Antibody replacements against acetyl-CoA carboxylase

Target, acetyl-CoA carboxylase from an unclassified Nocardioides: MSKQQEVRAELAGNVYKILVSVGDEVNKGDQLIVLESMKMEIPVIAPKAGTVTAVNTSADSVIAEGDVLVVMEVPTD

Starting antibody Fv, numbered sequentially along each chain: VH: QVQLVQSGAEVKKPGSSVKVSCKASGGTFNNRAISWVRQAPGQGLEWMGGIILKFDAINYAQKFQGRVTITADESTSTAYMELSSLRSEDTAVYYCARMRSLRSGSGDYVVLILDIWGQGTTVTVSS VL: QSALTQPASVSASPGQSITISCTGTSSDVGDLDSVSWYQQHPGKAPKLLIFDVSNRRSGVSHRFSGSKSGNTASLTISGLQAEDEADYYCASDADDGTIVFGTGTKVTVL

In silico complex, binder last:
Amino acid sequence: MSKQQEVRAELAGNVYKILVSVGDEVNKGDQLIVLESMKMEIPVIAPKAGTVTAVNTSADSVIAEGDVLVVMEVPTD
Amino acid sequence: QVQLVQSGAEVKKPGSSVKVSCKASGGTFNNRAISWVRQAPGQGLEWMGGIILKFDAINYAQKFQGRVTITADESTSTAYMELSSLRSEDTAVYYCARMRSLRSGSGDYVVLILDIWGQGTTVTVSS
Amino acid sequence: QSALTQPASVSASPGQSITISCTGTSSDVGDLDSVSWYQQHPGKAPKLLIFDVSNRRSGVSHRFSGSKSGNTASLTISGLQAEDEADYYCASDADDGTIVFGTGTKVTVL
């Protein structure tokens, strides 16, 4: 009744804030990570409601477009 | 073949405002971030500010804070730059450019580039 | 915003090589960790040539190369051709979140 959902970076940047921990339950649209890119703050949001199962980055890390930042367990449709 | 197409030339009086549009069209358009850069006659390039259209995330150069307003309409892939309280010193060509961020080859920092430029919009401020 | 200084002009004959320097003049652009180079022909928009010090944009001639030593970046144009006559700008991001352009160099092909 569940599957893994990867949440990936949409652009290169630095990890400014990590707002979640493994085990956290989140709703669609909740901010998980804030990136700094192009000197702007860019939210990385949960695409669905679910539970955070991994946080694959740390504050101040340099991120490439497409990097997996967070893994979630989400209900299957 | 992503293209940035800007609105046409403007002639303005001192004290008025101008709003320039920049529409992205064609091809693949990743990282919808737009910078505004101006160039006064015979002068160099001057960065004014930028916006990431999807997130409406905006940064202004300090020199223009308070006079420039950058906005975007994600549904039309169009960015706008409005400059108020115009003076003769604001006479310039105004460019929009796609701003991209890349991880450096070393992986140690972010590289910012302006890889696609609009054709420019001439704004003339005269009394 | 002219924390990056370039020579005002450089000239050479066809077939020769030229080098344009770009020197950081304030702490805001420090080590020039990332430098880009733009070409601008008269009446045209700038065009990105080189990014991350030495990486050529796709479609840019191998006659253009970039390098860096300390707080000075260099653009070298080998085998100079008439169409290389243009203005050239370096650029870097500054610590305050701005993009800074160099003062510009006019290249003249004799």
């Amino acid at each position: 009744m569940s599957k893994q959902q990867e949440v990936r970076a949409e652009l290169a940047g630095n990890v400014y804030k990590i707002l979640v921990s493994v085990g956290d339950e989140v709703n669609k649209g909740d901010q998980l990570i804030v990136l700094e890119s192009m000197k702007m703050e860019i939210p990385v949001i949960a695409p669905k409601a679910g539970t955070v199962t991994a946080v694959n980055t740390s504050a101040d890390s340099v991120i490439a477009e497409g990097d997996v930042l967070v893994v979630m367990e989400v209900p299957t449709d | 073949q992503v293209q940035l197409v800007q609105s046409g030339a403007e002639v303005k009086k001192p004290g008025s405002s101008v709003k320039v549009s920049c529409k992205a069209s064609g091809g693949t358009f990743n990282n919808r971030a737009i910078s505004w850069v101006r160039q006064a006659p015979g002068q160099g390039l001057e960065w004014m500010g930028g916006i990431i259209l999807k997130f409406d995330a905006i940064n202004y150069a300090q020199k223009f804070q308070g006079r420039v307003t950058i906005t975007a309409d994600e549904s039309t892939s169009t960015a706008y730059m409005e400059l108020s309280s115009l003076r003769s010193e604001d006479t310039a060509v105004y460019y929009c450019a796609r701003m991209r961020s890349l991880r450096s080859g070393s992986g140690d920092y972010v590289v910012l580039i302006l890889d696609i430029w609009g054709q420019g919009t001439t704004v003339t401020v005269s009394s | 915003q002219s924390a990056l200084t370039q020579p005002a002009s450089v000239s050479a004959s066809p077939g020769q090589s030229i080098t344009i320097s770009c020197t950081g003049t304030s702490s805001d652009v420090g080590d020039l960790d990332s430098v880009s180079w733009y070409q601008q022909h008269p009446g045209k928009a700038p065009k990105l040539l080189i990014f991350d010090v030495s990486n050529r944009r796709s479609g840019v001639s191998h006659r253009f190369s970039g390098s860096k030593s300390g707080n000075t970046a260099s653009l070298t144009i080998s085998g100079l051709q008439a169409e290389d006559e243009a203005d050239y700008y370096c650029a870097s991001d500054a610590d305050d979140g701005t993009i800074v352009f160099g003062t510009g160099t006019k290249v003249t092909v004799l």

All structures and binding changes here are computed by a model, not measured.

Step 1. What do heavy-chain F55D, S101Y and D108I do together? Prediction: They score far below the starting design, which remains the current lead. No reliable pose emerges. Previously, F55 in CDR-H2 rested against target I42 and P43, and S101 in CDR-H3 hydrogen-bonded to the backbone of target A12. Aspartate may suit that nonpolar patch poorly, and tyrosine may crowd A12.

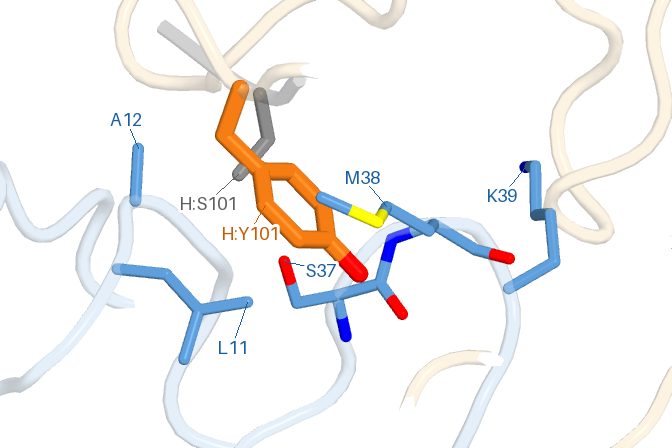
Heavy-chain S101Y, overlaid on the earlier pose near target A12 and M38, with the old side chain gray, the new orange and target residues blue. These views use one predicted model apiece and draw its polar contacts as dashes; the description keeps to bonds found in a majority of the models.

Step 2. How do heavy-chain F55Y and Y109H fare with light-chain I99Y? Prediction: The calculation favors them, and all three are carried forward. Y55 keeps the ring against target I42 and P43 and adds a hydrogen bond to target E10. H109, like its predecessor, only grazes target V62, and light-chain position 99 has no lasting contact. The new hydroxyl is a plausible cause, though not isolated.

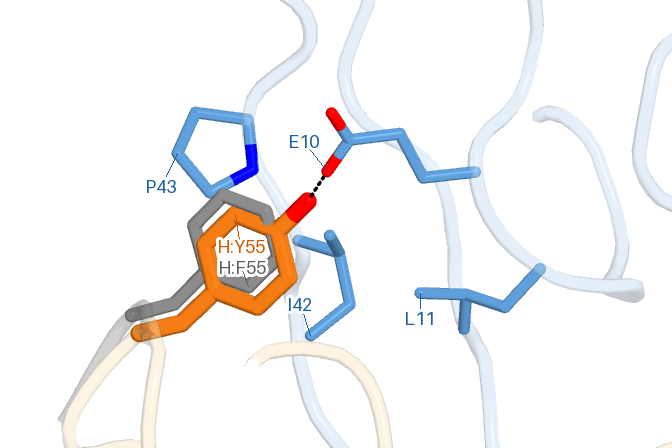
Heavy-chain F55Y with target E10, I42 and P43.

Step 3. What follows from heavy-chain N31R, R100M and D108K? Prediction: They score about level with the current lead, which stays. In CDR-H1, R31 trades a hydrogen bond to the backbone of target E10 for packing against that residue. Position 100 loses a faint contact with target E65, position 108 remains marginal, and heavy-chain I52 leaves target I42.

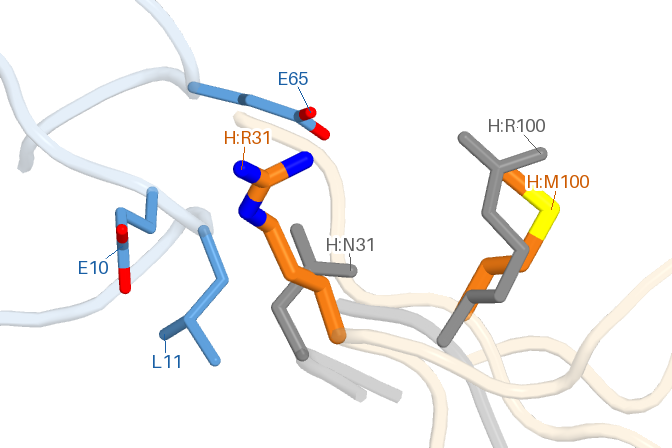
Heavy-chain N31R and R100M with target E10 and E65.

Step 4. What about heavy-chain N31R alone? Prediction: The calculation is indifferent, and N31 stays. Arginine gives up the backbone hydrogen bond and merely brushes target E10, forming no salt bridge despite the opposite charges. The lost bond appears dispensable.

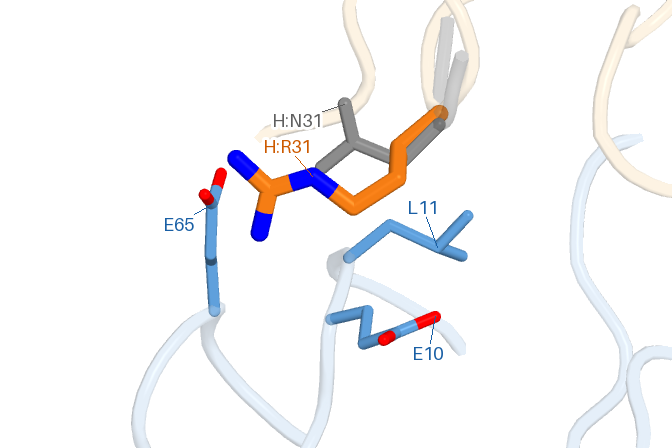
Heavy-chain N31R with target E10, L11 and E65.

Step 5. How do heavy-chain Y55L, G107A and V110A compare? Prediction: The set is strongly disfavored and dropped. Its pose is uncertain. Leucine cannot supply Y55's hydrogen bond to target E10, and alanine may leave a gap where V110 covered target G13. G107 only skimmed target V62.

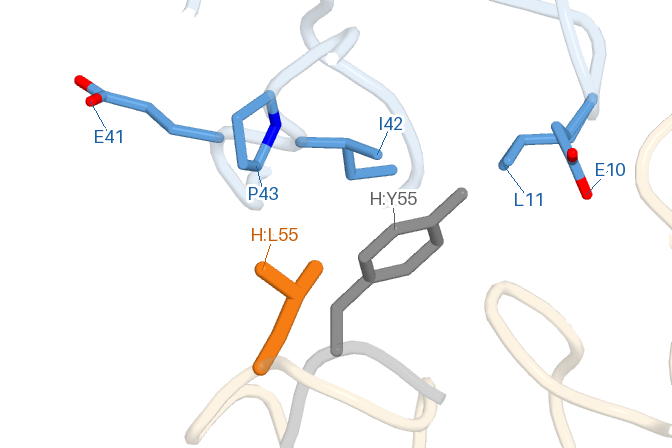
Heavy-chain Y55L with target E10, I42 and P43.

Step 6. What does heavy-chain R32H do in CDR-H1? Prediction: It scores about the same, so R32 stays. A salt bridge to target E65 dwindles to a faint contact, suggesting that this charge pair contributes little.

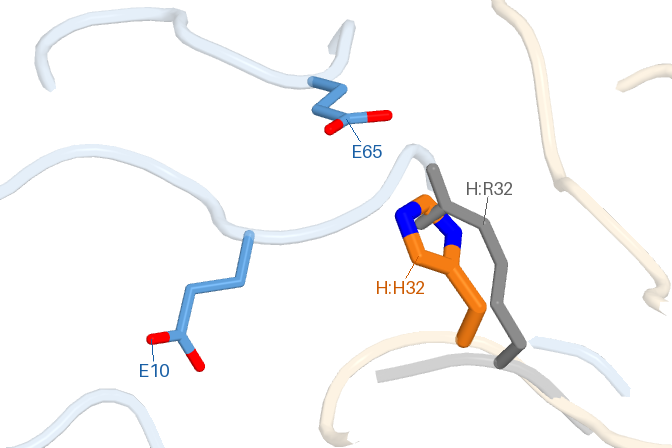
Heavy-chain R32H with target E10 and E65.

Step 7. Where do heavy-chain A57M, R103Q and V110T land? Prediction: Below the current lead, and none is kept. M57 reaches beyond target M40 to E41 and I42, while T110 still covers target G13. Neutral Q103 stays against target V62 and A64 but loses the salt bridge to D67, which may outweigh the added packing. Heavy-chain N31 also loses its backbone hydrogen bond to target E10.

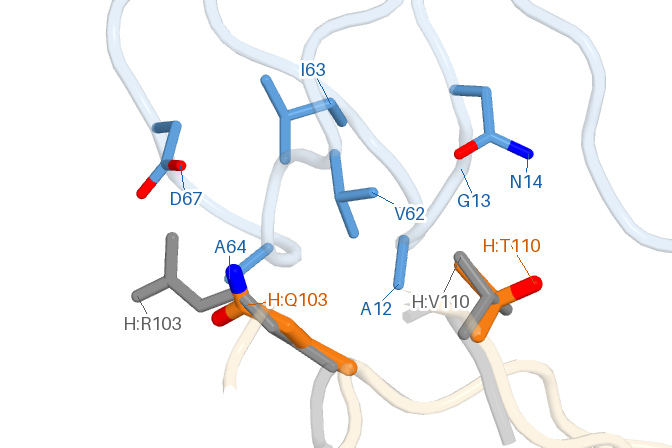
Heavy-chain R103Q and V110T with target G13, V62, A64 and D67.

Step 8. How does heavy-chain A57T fare in CDR-H2? Prediction: The calculation shows no real preference, and A57 remains. Both residues lie against target M40, so there seems to be room for a small branched side chain.

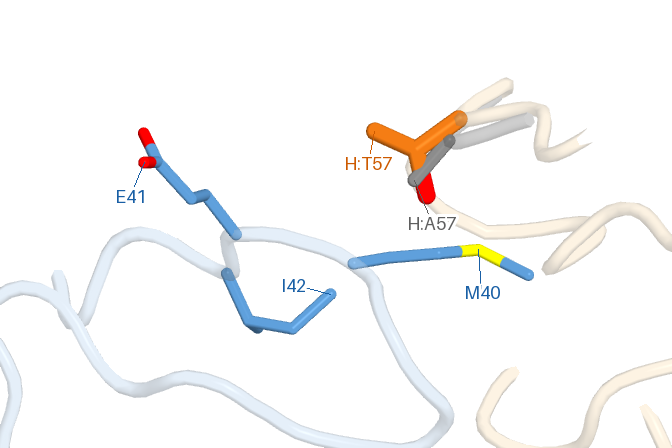
Heavy-chain A57T with target M40, E41 and I42.

Step 9. What comes of heavy-chain I58F, V110G and L112I? Prediction: They score far below the current lead and are discarded. The model finds no dependable pose. I58 hardly met target M40, but V110 and L112 in CDR-H3 lay against target G13 and M38. Removing one side chain and rebranching the other may spoil that fit.

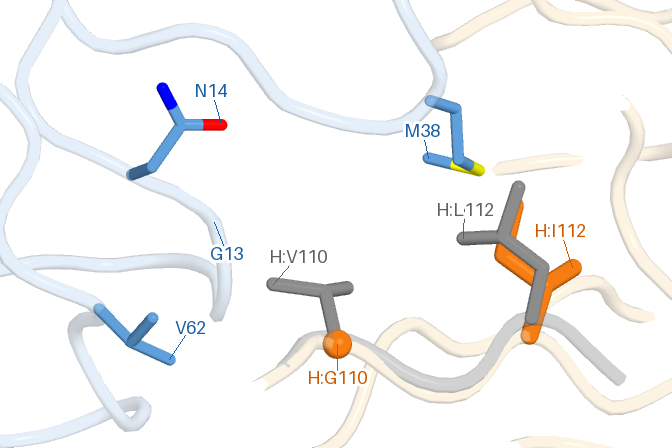
Heavy-chain V110G and L112I with target G13 and M38.

Step 10. What happens with heavy-chain N31R, Y55F and L112E? Prediction: The calculation disfavors them, leaving the current lead unchanged. F55 keeps its nonpolar contacts but loses the hydrogen bond to target E10, and E112 puts a charge against nonpolar target M38. Heavy-chain S101 also loses its bond to target A12. Since N31R alone was neutral, the other two are likelier causes.

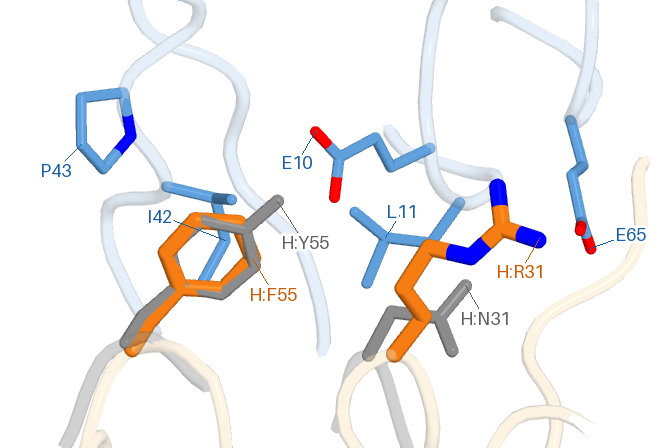
Heavy-chain Y55F and N31R with target E10, I42 and P43.

Step 11. How does heavy-chain N59M do with light-chain D95Y and G97S? Prediction: This variant scores above the current lead and takes its place. M59 in CDR-H2 adds target M38 to its contact with M40, while heavy-chain I52 loses target M40 and I42, and heavy-chain L112 eases off M38. Both CDR-L3 positions only graze target K39, before and after. These contacts do not clearly explain the gain.

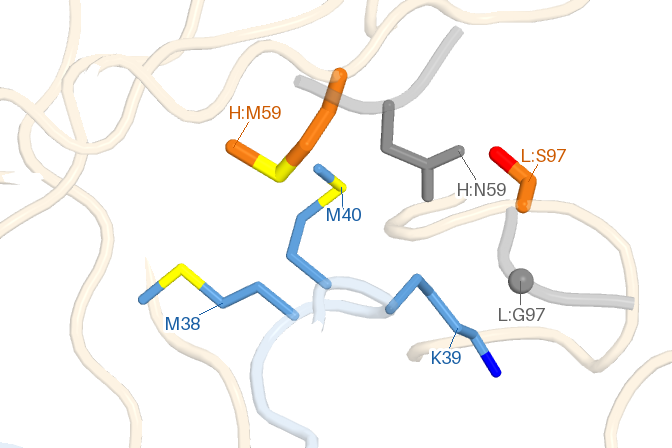
Heavy-chain N59M and light-chain G97S with target M38, K39 and M40.

Step 12. What about heavy-chain N31R and L114F with light-chain T98S? Prediction: They are disfavored and not retained. T98 in CDR-L3 lay against target M38 and hydrogen-bonded to its backbone. Serine, a methyl group smaller, does neither, which may be the cost. However, R31 also loosens from target E10, and heavy-chain R32 loses its salt bridge to target E65. Position 114 has no lasting target contact.

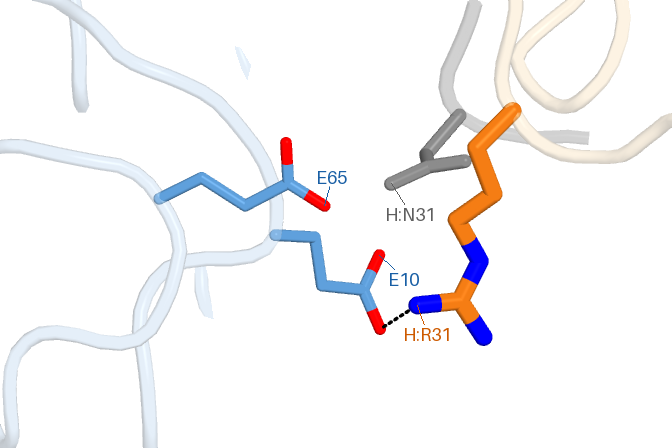
Heavy-chain N31R with target E10 and E65.

Step 13. How do heavy-chain Y55R and D108E fare with light-chain S97P? Prediction: They score far below the current lead, which stands. Yet R55 forms a salt bridge with target E10, still meets I42 and hydrogen-bonds to the backbone of P43. Light-chain D96 also gains a salt bridge to target K39, while the other two replacements remain peripheral. The contacts leave the drop unexplained, though losing the ring or constraining CDR-L3 with proline could matter.

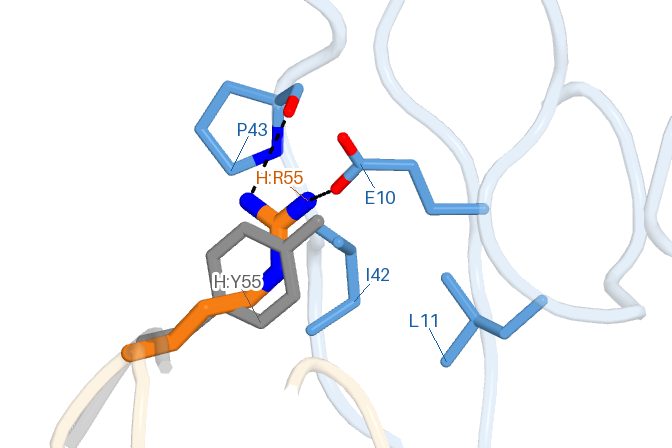
Heavy-chain Y55R with target E10, I42 and P43.

Step 14. What does heavy-chain L112R do alone? Prediction: It is strongly disfavored, and L112 stays. No trustworthy pose results. Leucine only brushes target M38 in the current lead, but a long, charged side chain probably fits this nonpolar spot badly, consistent with the set containing L112E.

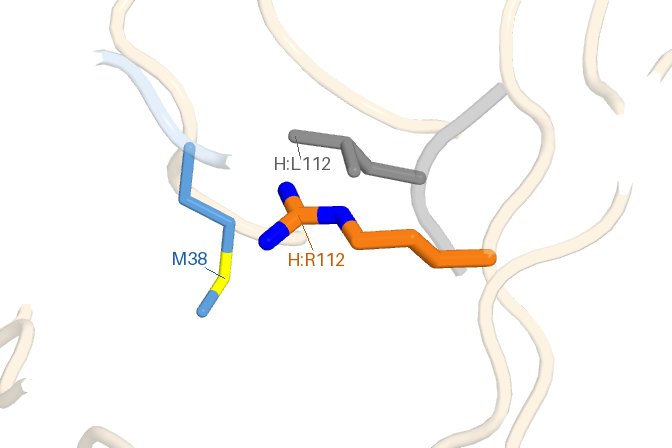
Heavy-chain L112R with target M38.

Step 15. What follows from heavy-chain M99R with light-chain Y95N and T98S? Prediction: The calculation strongly disfavors the set, and it is dropped. The pose is again unresolved. M99 in CDR-H3 and T98 both lay against target M38, while Y95 only skimmed target K39. Adding charge and removing a methyl group may disrupt the pocket around M38.

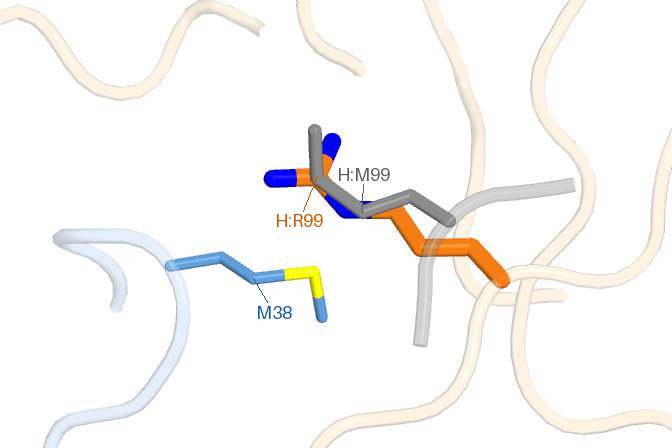
Heavy-chain M99R with target M38.

Step 16. What happens with heavy-chain M59N alone? Prediction: It scores above the current lead and is kept. Asparagine gives up target M38 and retains M40, while heavy-chain I52 regains target M40 and I42, and heavy-chain L112 settles back against M38. Methionine probably crowded its neighbors. This implies that the gain in step 11 came from one or both light-chain replacements.

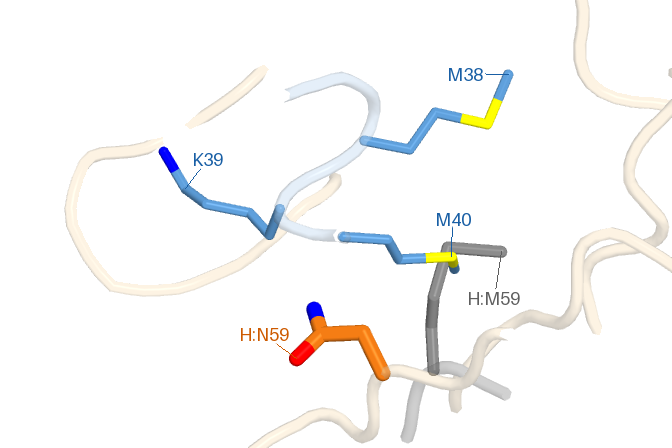
Heavy-chain M59N with target M38, K39 and M40.

The best design overall carries heavy-chain F55Y and Y109H with light-chain D95Y, G97S and I99Y. It scores far above the start and has a confidently predicted interface.

Final design: VH: QVQLVQSGAEVKKPGSSVKVSCKASGGTFNNRAISWVRQAPGQGLEWMGGIILKYDAINYAQKFQGRVTITADESTSTAYMELSSLRSEDTAVYYCARMRSLRSGSGDHVVLILDIWGQGTTVTVSS VL: QSALTQPASVSASPGQSITISCTGTSSDVGDLDSVSWYQQHPGKAPKLLIFDVSNRRSGVSHRFSGSKSGNTASLTISGLQAEDEADYYCASDAYDSTYVFGTGTKVTVL

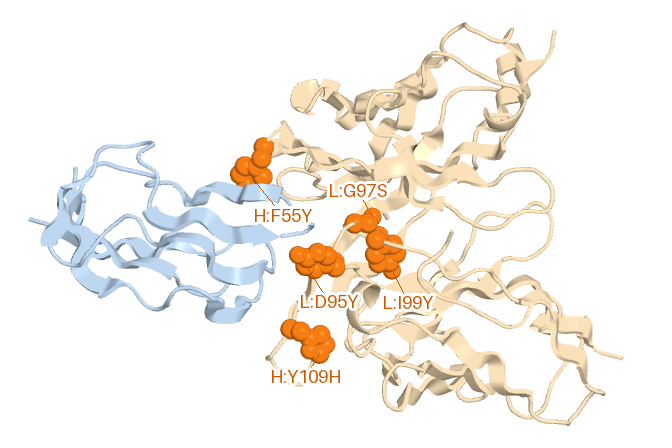
The final complex, with the target pale blue, the binder pale orange and side chains that differ from the start as orange spheres.

The predictions favor uncharged, well-fitted side chains around target M38, M40 and I42. Heavy-chain A33, I52, M99 and L112 surround M38 together with light-chain T98, while compact heavy-chain residues at 57 and 59 meet M40. At heavy-chain 55, the best designs have tyrosine, whose ring meets target I42 and P43 and whose hydroxyl reaches E10. They also keep small, polar heavy-chain S101 at target A12, V110 over target G13, and positive K54 and R103 paired with target E10 and D67. Light-chain Y95 and S97 are favored as a pair, for reasons the contacts do not reveal.

The calculation argues against arginine at heavy-chain 112 and methionine at 59. Evidence from combined replacements also cautions against other charges beside target M38, losing the heavy-chain ring at 55, shrinking heavy-chain V110 and trimming light-chain T98. Heavy-chain 31, 32 and 57 tolerate the single replacements tried, and extra contacts alone do not ensure stronger predicted binding.